# An Antibody Fv Against an Actinomycete Polyketide Cyclase-Family Protein

A leucine in one of the target's loops lay between the variable domains of the starting antibody, touched by side chains from both. The target was an Actinomycetes protein of the polyketide cyclase / dehydrase and lipid transport family, or possibly one domain of it.

Target sequence: MLDLRCELDDAGVNAATSVRTLNGDGIVAWADSLAESFYGWDGLRSWQSLDHDLRIDATHDGRGHVSLRFAIRGPRGYEPEAWEASVVVTLDSGEDMRRLVAELTELVS

Starting Fv: VH: QITLKESGPTLVKPTQTLTLTCTFSGFSLSTNGVHVSWIRQPPGKALEWLALINGDDTKENNPSLKSRLTVTKDTSKNQVVLTMTNMDPVDTATYYCARVHHSLILDYWGQGTLVTVSS VL: DIQMTQSPSSLSTSVGDRVTITCRASQGISNYLAWYQQKPGKAPKLLIYEASYLESGVASRFSGSGSGTDFTFTISSLQPEDVATYFCQQYYSYPATFGQGTKLEIK

Computed backbone of the complex, before any changes:
């Protein structure tokens, strides 16, 4: 098991949770698939941690931008009554996405 | 209705390779939070976790058996396949597949299939 | 691997009695413990997770407690349909490991 601390800090939102994963739950391979889709994709691509503590929703605008919605839940993310907080981060589909994959690779290694 | 069912040979000779198929319904191996596991129970002994797989091809094998185990999936058929090489009489057990709810908790189990390893 | 020691290995008691089964981990596992029921000829069923939380649809006579290394599973008033084998599982670390089980029978 690999536990991660996820913090969201954006204009008026300040939340954190512990994200329990089984060796990262394939987040690197998932993020790499987004980076490889440089020109875009239709609709929503999603990843979720084993305990549902973290979900990432990705959309592509077809104009070189990837929007990542990071949603965290706690204290037990799988419970219906869990609180939820989210922020959106917009990245360039090229270098920013490659940097994200590299950073996630180091984080789960 | 969520169901899982194990299928495959019930008798295997020592050194042979065991292949078991888990066929499930009522859920899909999508990439969002769904995992299937293999568990076995030798007669009179505790259950032992063997392996797991999810829809994004994340796989984990029990380290004590890692080189002997292969787990694969066919999402279109709602199937997960366990392959275990070099079978030995000590591997005689009832083999189960089960769905992982969260963490490593198993919320739906198959009925199990007894595999006997004997010459 | 984390070893789970479950006791007793078997238990025979009367309808209406309070049943207590214990599980001990070889190291601290916080509250990452589940309890399962397996009736004869049936698939296992999850009853309790995080040591004390009842899975949806599970009767309130079932309960669990403990943290760290020592855990207890309780049936407040035994019913005839509770004849089964009960086992604990740690999920603090991979591989998840199980107690050997407690076979529960009615006198």
């Amino acid at each position: 098991m690999l536990d991660l601390r996820c913090e969201l800090d954006d204009a008026g939102v300040n939340a954190a949770t512990s994200v329990r994963t089984l060796n990262g739950d394939g987040i690197v391979a998932w993020a790499d698939s987004l980076a490889e889709s440089f020109y875009g994709w239709d609709g929503l691509r999603s990843w979720q941690s084993l305990d549902h503590d973290l979900r990432i929703d990705a959309t592509h605008d077809g104009r070189g931008h990837v929007s990542l919605r990071f949603a965290i839940r706690g204290p037990r993310g799988y419970e219906p009554e869990a609180w939820e907080a989210s922020v959106v981060v917009t990245l360039d589909s090229g270098e920013d996405m490659r940097r994200l994959v590299a950073e996630l690779t180091e984080l789960v290694s | 209705q969520i169901t899982l069912k194990e299928s495959g040979p019930t008798l295997v000779k020592p050194t042979q390779t065991l292949t078991l198929t888990c066929t499930f319904s009522g859920f899909s191996l999508s990439t969002n939070g769904v995992h299937v596991s293999w568990i076995r129970q030798p007669p009179g002994k505790a259950l032992e976790w063997l392996a797991l797989i999810n829809g994004d091809d994340t796989k984990e094998n029990n380290p004590s058996l890692k080189s002997r185990l292969t787990v694969t999936k066919d999402t279109s058929k709602n199937q997960v396949v366990l392959t275990m090489t070099n079978m030995d009489p000590v591997d005689t057990a009832t083999y189960y597949c089960a769905r992982v709810h969260h963490s490593l908790i198993l919320d739906y189990w198959g009925q199990g299939t007894l595999v006997t390893v004997s010459s | 691997d984390i070893q789970m020691t479950q006791s007793p290995s078997s238990l025979s008691t009367s309808v209406g009695d309070r049943v207590t089964i214990t599980c001990r981990a070889s190291q601290g596992i916080s509250n990452y413990l589940a309890w399962y029921q397996q009736k004869p000829g049936k698939a296992p069923k999850l009853l309790i997770y995080e040591a004390s939380y009842l899975e949806s649809g599970v009767a309130s006579r079932f309960s669990g407690s403990g943290s760290g290394t020592d855990f207890t599973f309780t049936i407040s008033s035994l019913q005839p349909e509770d004849v089964a084998t009960y086992f604990c599982q740690q999920y603090y670390s991979y591989p998840a490991t199980f107690g050997q089980g407690t076979k529960l029978e009615i006198k």

All structures and effects on binding described here were computed, not measured. Residues are numbered sequentially along each chain, not by an antibody convention.

## 1. Heavy-chain L52Y/S103T

Predicted binding under heavy-chain L52Y/S103T was impaired relative to the starting design. Leu52 had rested against that target leucine, Leu22, while Ser103 had hydrogen-bonded to target Asp51 through both side chain and backbone. The mutant could not be placed reliably, and neither mutation could be blamed alone.

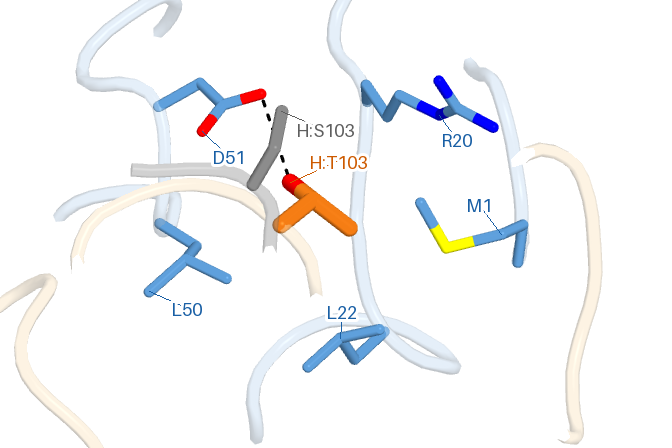
Heavy-chain S103T near target Leu50 and Asp51, with the old side chain gray, the new one orange and target residues blue. Each close-up shows one of several predicted models, with close polar atoms joined by dashes; the text follows the consensus of the predictions, so the two can differ.

## 2. Heavy-chain S103H

In the heavy-chain S103H variant, the modelled interaction was greatly weakened. No dependable pose emerged, but an imidazole ring was probably too large for the space where the serine hydroxyl had met target Asp51.

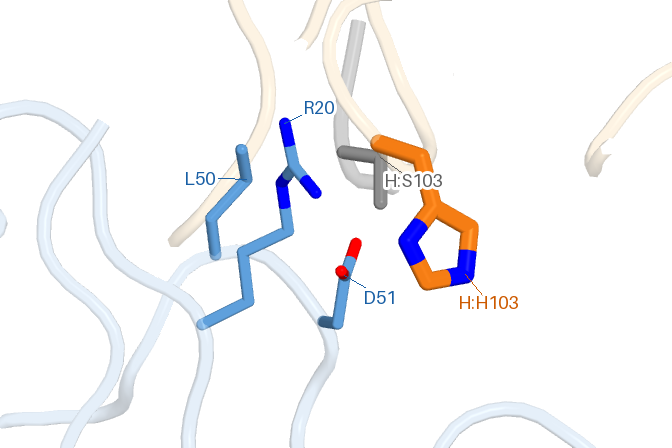
Heavy-chain S103H with target Arg20, Leu50 and Asp51.

## 3. Heavy-chain L104W/light-chain Y91K

When introduced together, heavy-chain L104W/light-chain Y91K severely impaired predicted binding. Leu104 had touched target Met1, and the Tyr91 backbone had hydrogen-bonded to target Arg20. Crowding by tryptophan or repulsion between lysine and arginine was plausible, though the new geometry was uncertain.

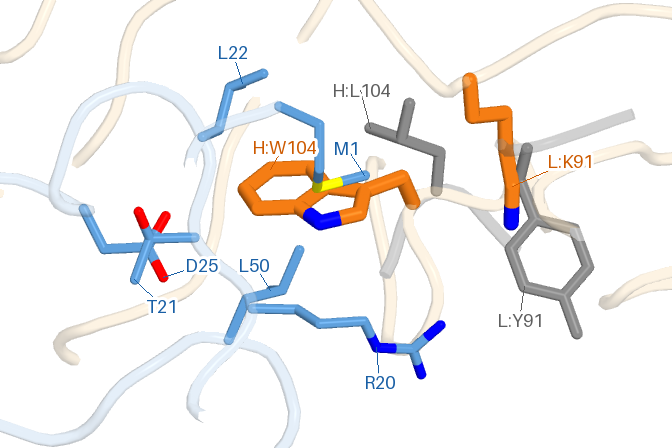
Heavy-chain L104W/light-chain Y91K with target Met1, Arg20 and Leu50.

## 4. Heavy-chain H102V/S103Y

Computed binding under heavy-chain H102V/S103Y was sharply impaired. The mutations removed the ring lying against target Tyr78 and the small hydroxyl partner of target Asp51. Tyrosine carries its hydroxyl much farther out, presumably too far, although no trustworthy complex was available to show this.

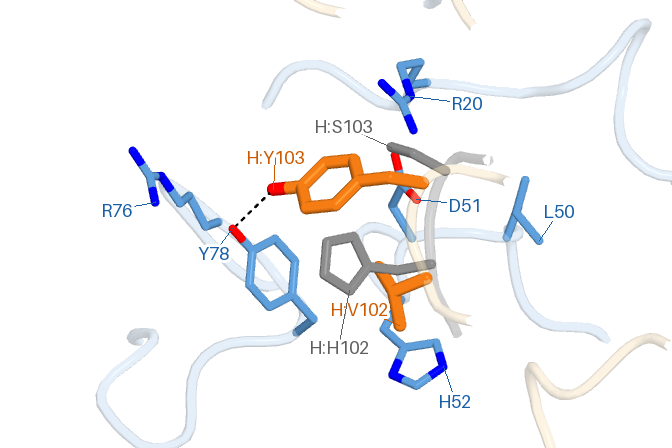
Heavy-chain H102V/S103Y with target Asp51, His52 and Tyr78.

## 5. Heavy-chain S103N/light-chain Y91I

In the heavy-chain S103N/light-chain Y91I variant, the predicted interaction was much weaker and its pose unresolved. Asparagine may not have reproduced serine's geometry at target Asp51, and a branched isoleucine may have disturbed the backbone that had held target Arg20.

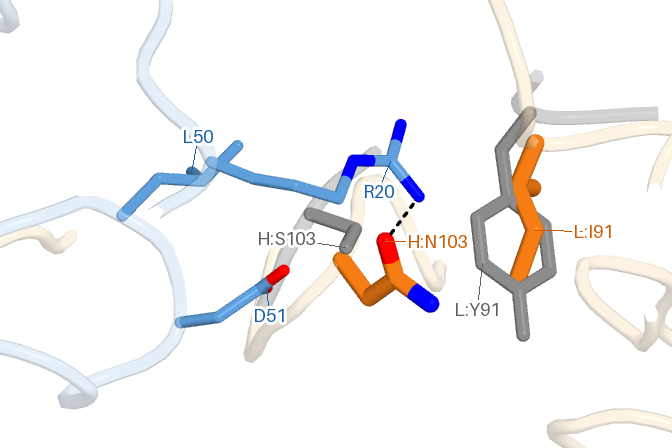
Heavy-chain S103N/light-chain Y91I with target Arg20, Leu50 and Asp51.

## 6. Heavy-chain S103K

Introduced alone, heavy-chain S103K greatly impaired modelled binding. Lysine offered a charge complementary to target Asp51, yet no credible arrangement resulted. The fit of a short hydrogen-bond donor apparently mattered more than charge.

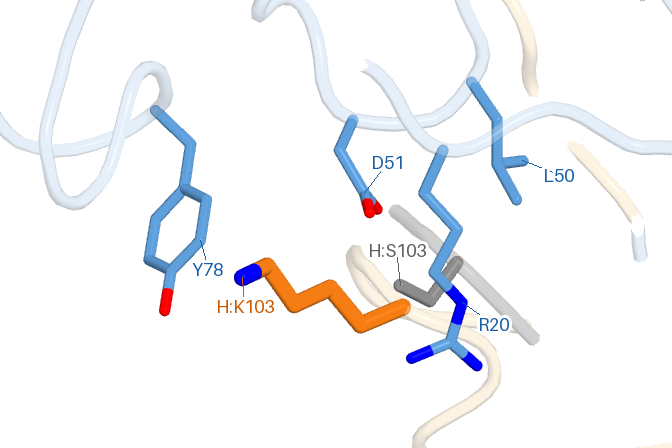
Heavy-chain S103K with target Arg20, Leu50, Asp51 and Tyr78.

## 7. Heavy-chain T31S/light-chain Y53P

Binding under heavy-chain T31S/light-chain Y53P was predicted to be impaired. Neither original residue had touched the target consistently, and the mutant's placement was uncertain, so contacts did not explain the result. Proline might have distorted the loop bearing light-chain Glu50, a salt-bridge partner of target Arg76.

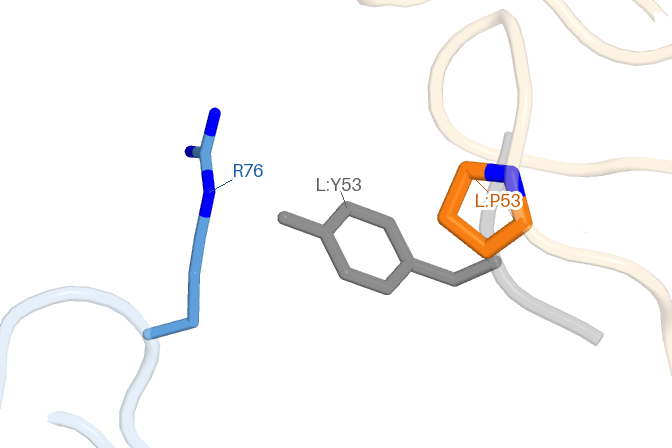
Light-chain Y53P with target Arg76.

## 8. Heavy-chain S103H/L104W

In the heavy-chain S103H/L104W variant, the computed interaction was greatly weakened. Adjacent rings replaced the partners of target Asp51 and Met1, leaving no reliable pose. Because S103H alone had been very damaging, tryptophan's share was unknown. The starting Fv remained the best design so far.

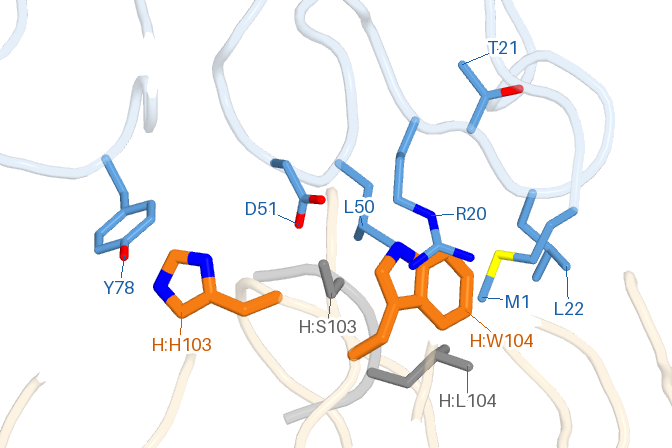
Heavy-chain S103H/L104W with target Met1, Leu50 and Asp51.

## 9. Heavy-chain H35Y

When introduced into the starting Fv, heavy-chain H35Y improved predicted binding and was carried forward. Like histidine, tyrosine lay against target Leu50, and its larger, less polar ring probably suited leucine better. Elsewhere, light-chain Asn31 gained a hydrogen bond to target Arg76, while light-chain Glu50 and Tyr53 settled against target Tyr78 and Glu79, respectively.

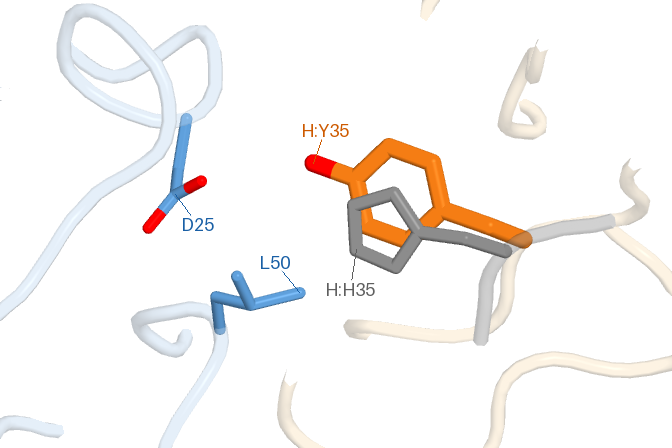
Heavy-chain H35Y with target Asp25 and Leu50.

## 10. Heavy-chain D56N/light-chain S93D

Modelled binding under heavy-chain D56N/light-chain S93D was improved over the best design so far, and both mutations were kept. Asn56 grazed target Trp30 and Trp47, whereas aspartate had made no lasting contact. Ser93 had only brushed target Met1 and Arg20, but Asp93 hydrogen-bonded to the Met1 backbone.

Heavy-chain Asn32 also came against target Trp47 and Gln48, and heavy-chain Tyr35 gained a hydrogen bond to target Asp25. Either mutation could have prompted this closer fit.

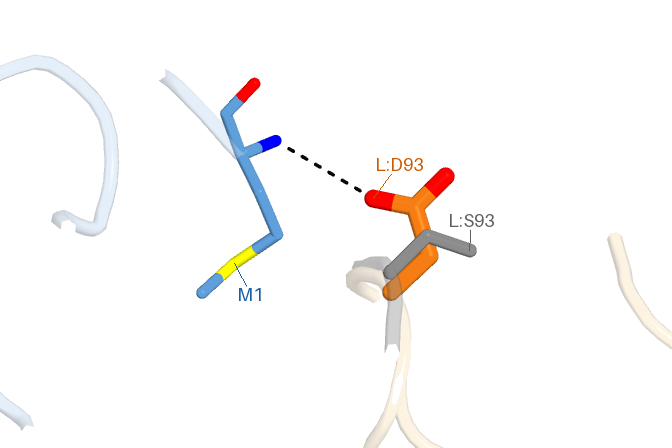
Light-chain S93D with target Met1.

## 11. Heavy-chain T58N/light-chain N31D

In the heavy-chain T58N/light-chain N31D variant, the predicted interaction was greatly strengthened, making this the best design so far. Thr58 had touched target Asp25 and hydrogen-bonded to the Gly26 backbone. Asn58 lay against both and bonded to the target Leu22 backbone instead, while heavy-chain Asn54 gained a bond to the Asp25 backbone.

Light-chain Asp31 turned a hydrogen bond with target Arg76 into a salt bridge. Backbone recognition and charge pairing may both have contributed.

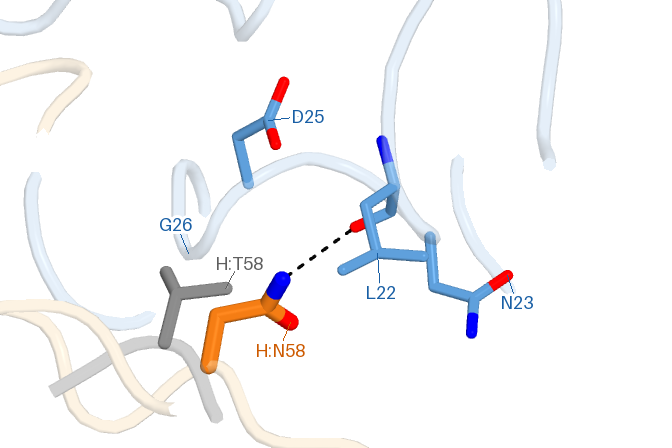
Heavy-chain T58N with target Leu22, Asn23, Asp25 and Gly26.

## 12. Heavy-chain Y35I/N58H

When added to that design, heavy-chain Y35I/N58H impaired computed binding. Tyr35 had contacted target Leu22 and Leu50 and hydrogen-bonded to Asp25, whereas Ile35 scarcely reached Leu50. Heavy-chain Asn32 and Asn54 also lost their bonds to the target backbone. His58 kept the Leu22 backbone bond, suggesting, without proving, that position 35 was the costlier change.

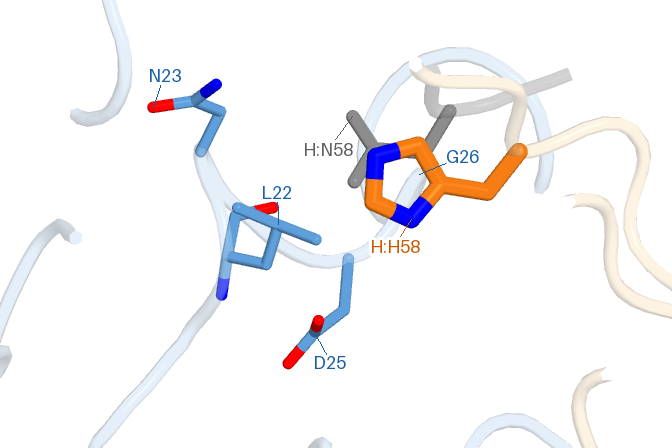
Heavy-chain N58H with target Leu22, Asn23, Asp25 and Gly26.

## 13. Heavy-chain Y35W

Predicted binding under heavy-chain Y35W was severely impaired. Tryptophan retained contact with target Leu50 but lost Leu22 and Asp25. Heavy-chain Asn54 and Asn58 lost their bonds to the target backbone, and Asn56 parted from target Gly26. The bulkier indole, lacking tyrosine's hydroxyl, probably unseated this target loop.

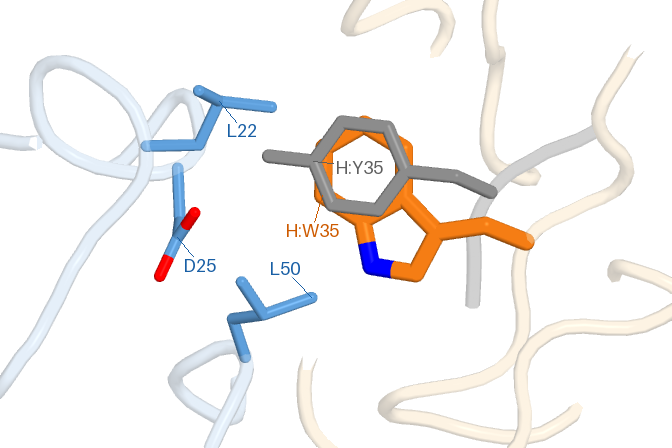
Heavy-chain Y35W with target Leu22, Asp25 and Leu50.

## 14. Heavy-chain N56I/N58W

In the heavy-chain N56I/N58W variant, the modelled interaction was roughly preserved, and the pair was not adopted. Ile56 maintained contact with target Gly26 and Trp30. Trp58 kept the target Leu22 backbone bond and added contact with Asn23, perhaps offsetting the lost bond between heavy-chain Asn54 and target Asp25.

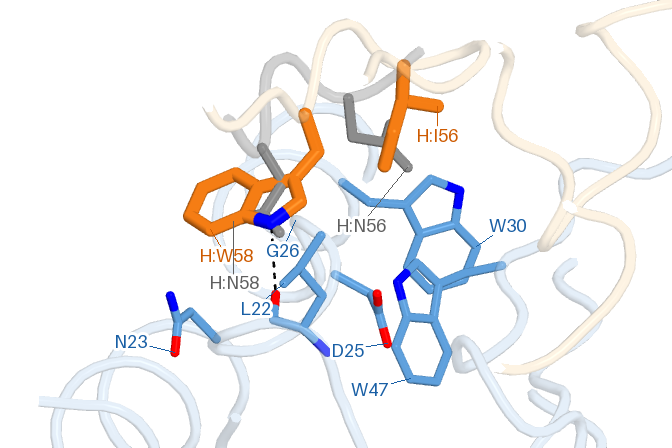
Heavy-chain N56I/N58W with target Leu22, Asn23, Gly26 and Trp30.

## 15. Light-chain Y53L

Light-chain Y53L had essentially no effect on predicted binding and was not retained. Tyrosine had only skimmed target Glu79, and leucine found no regular partner. Contacts from heavy-chain Asn32 to the target Ser46 backbone and from light-chain Glu50 to target Tyr78 disappeared at little apparent cost.

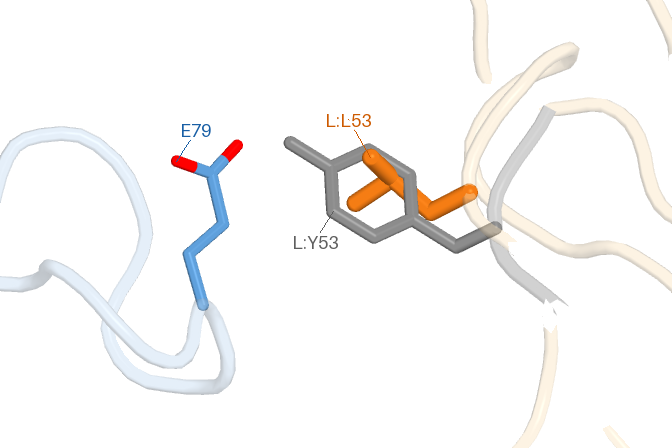
Light-chain Y53L with target Glu79.

## 16. Heavy-chain N58K/light-chain Y32R

Computed binding under heavy-chain N58K/light-chain Y32R was approximately preserved, and the best design so far stood. Lys58 lay against target Asn23 and Asp25 but gave up the Leu22 backbone bond. Tyr32 had rested on target Arg20 and Arg76, whereas Arg32 brought like charge near both while forming a salt bridge with Asp51.

Heavy-chain His101 and Leu104 gained packing with target His52 and Met1, respectively, and heavy-chain Ser103 lost its backbone bond to target Leu50. Gains and losses seemingly cancelled.

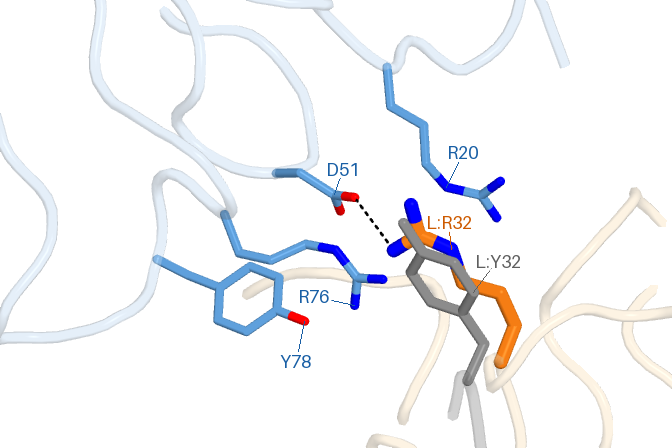
Light-chain Y32R with target Arg20, Asp51, Arg76 and Tyr78.

## The final design

Mutant 11 was best overall, with predicted binding far better than the starting Fv's. It carried heavy-chain H35Y/D56N/T58N and light-chain N31D/S93D.

Final Fv: VH: QITLKESGPTLVKPTQTLTLTCTFSGFSLSTNGVYVSWIRQPPGKALEWLALINGNDNKENNPSLKSRLTVTKDTSKNQVVLTMTNMDPVDTATYYCARVHHSLILDYWGQGTLVTVSS VL: DIQMTQSPSSLSTSVGDRVTITCRASQGISDYLAWYQQKPGKAPKLLIYEASYLESGVASRFSGSGSGTDFTFTISSLQPEDVATYFCQQYYDYPATFGQGTKLEIK

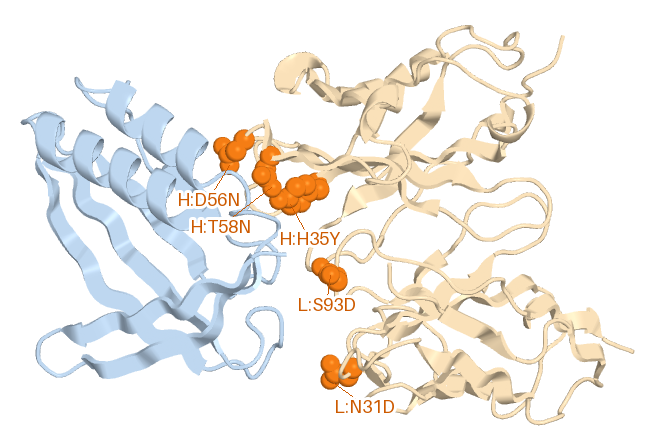
The final complex, with the target pale blue, the binder pale orange and side chains differing from the start as orange spheres.

## What the target wants

The predictions favored serine at heavy-chain 103, bonding to target Asp51, and tyrosine at heavy-chain 35, spanning target Leu22, Leu50 and Asp25. Heavy-chain Leu52 and light-chain Tyr94 gave Leu22 further nonpolar cover.

Around this core, the favored design set light-chain Asp31 and Glu50 against target Arg76, held target Arg20 with the backbone of light-chain Tyr91 and Tyr92, and lined the target's Leu22–Gly26 loop with heavy-chain Asn54, Asn56 and Asn58. Heavy-chain 56 and 58 tolerated quite different side chains in paired mutants, and light-chain 53 accepted leucine.

The predictions argued most clearly against larger residues at heavy-chain 103 and tryptophan at heavy-chain 35. Heavy-chain Ile35 and Trp104, light-chain Pro53 and replacements of light-chain Tyr91 also warranted caution, though they were disfavored only in combinations and never tested alone.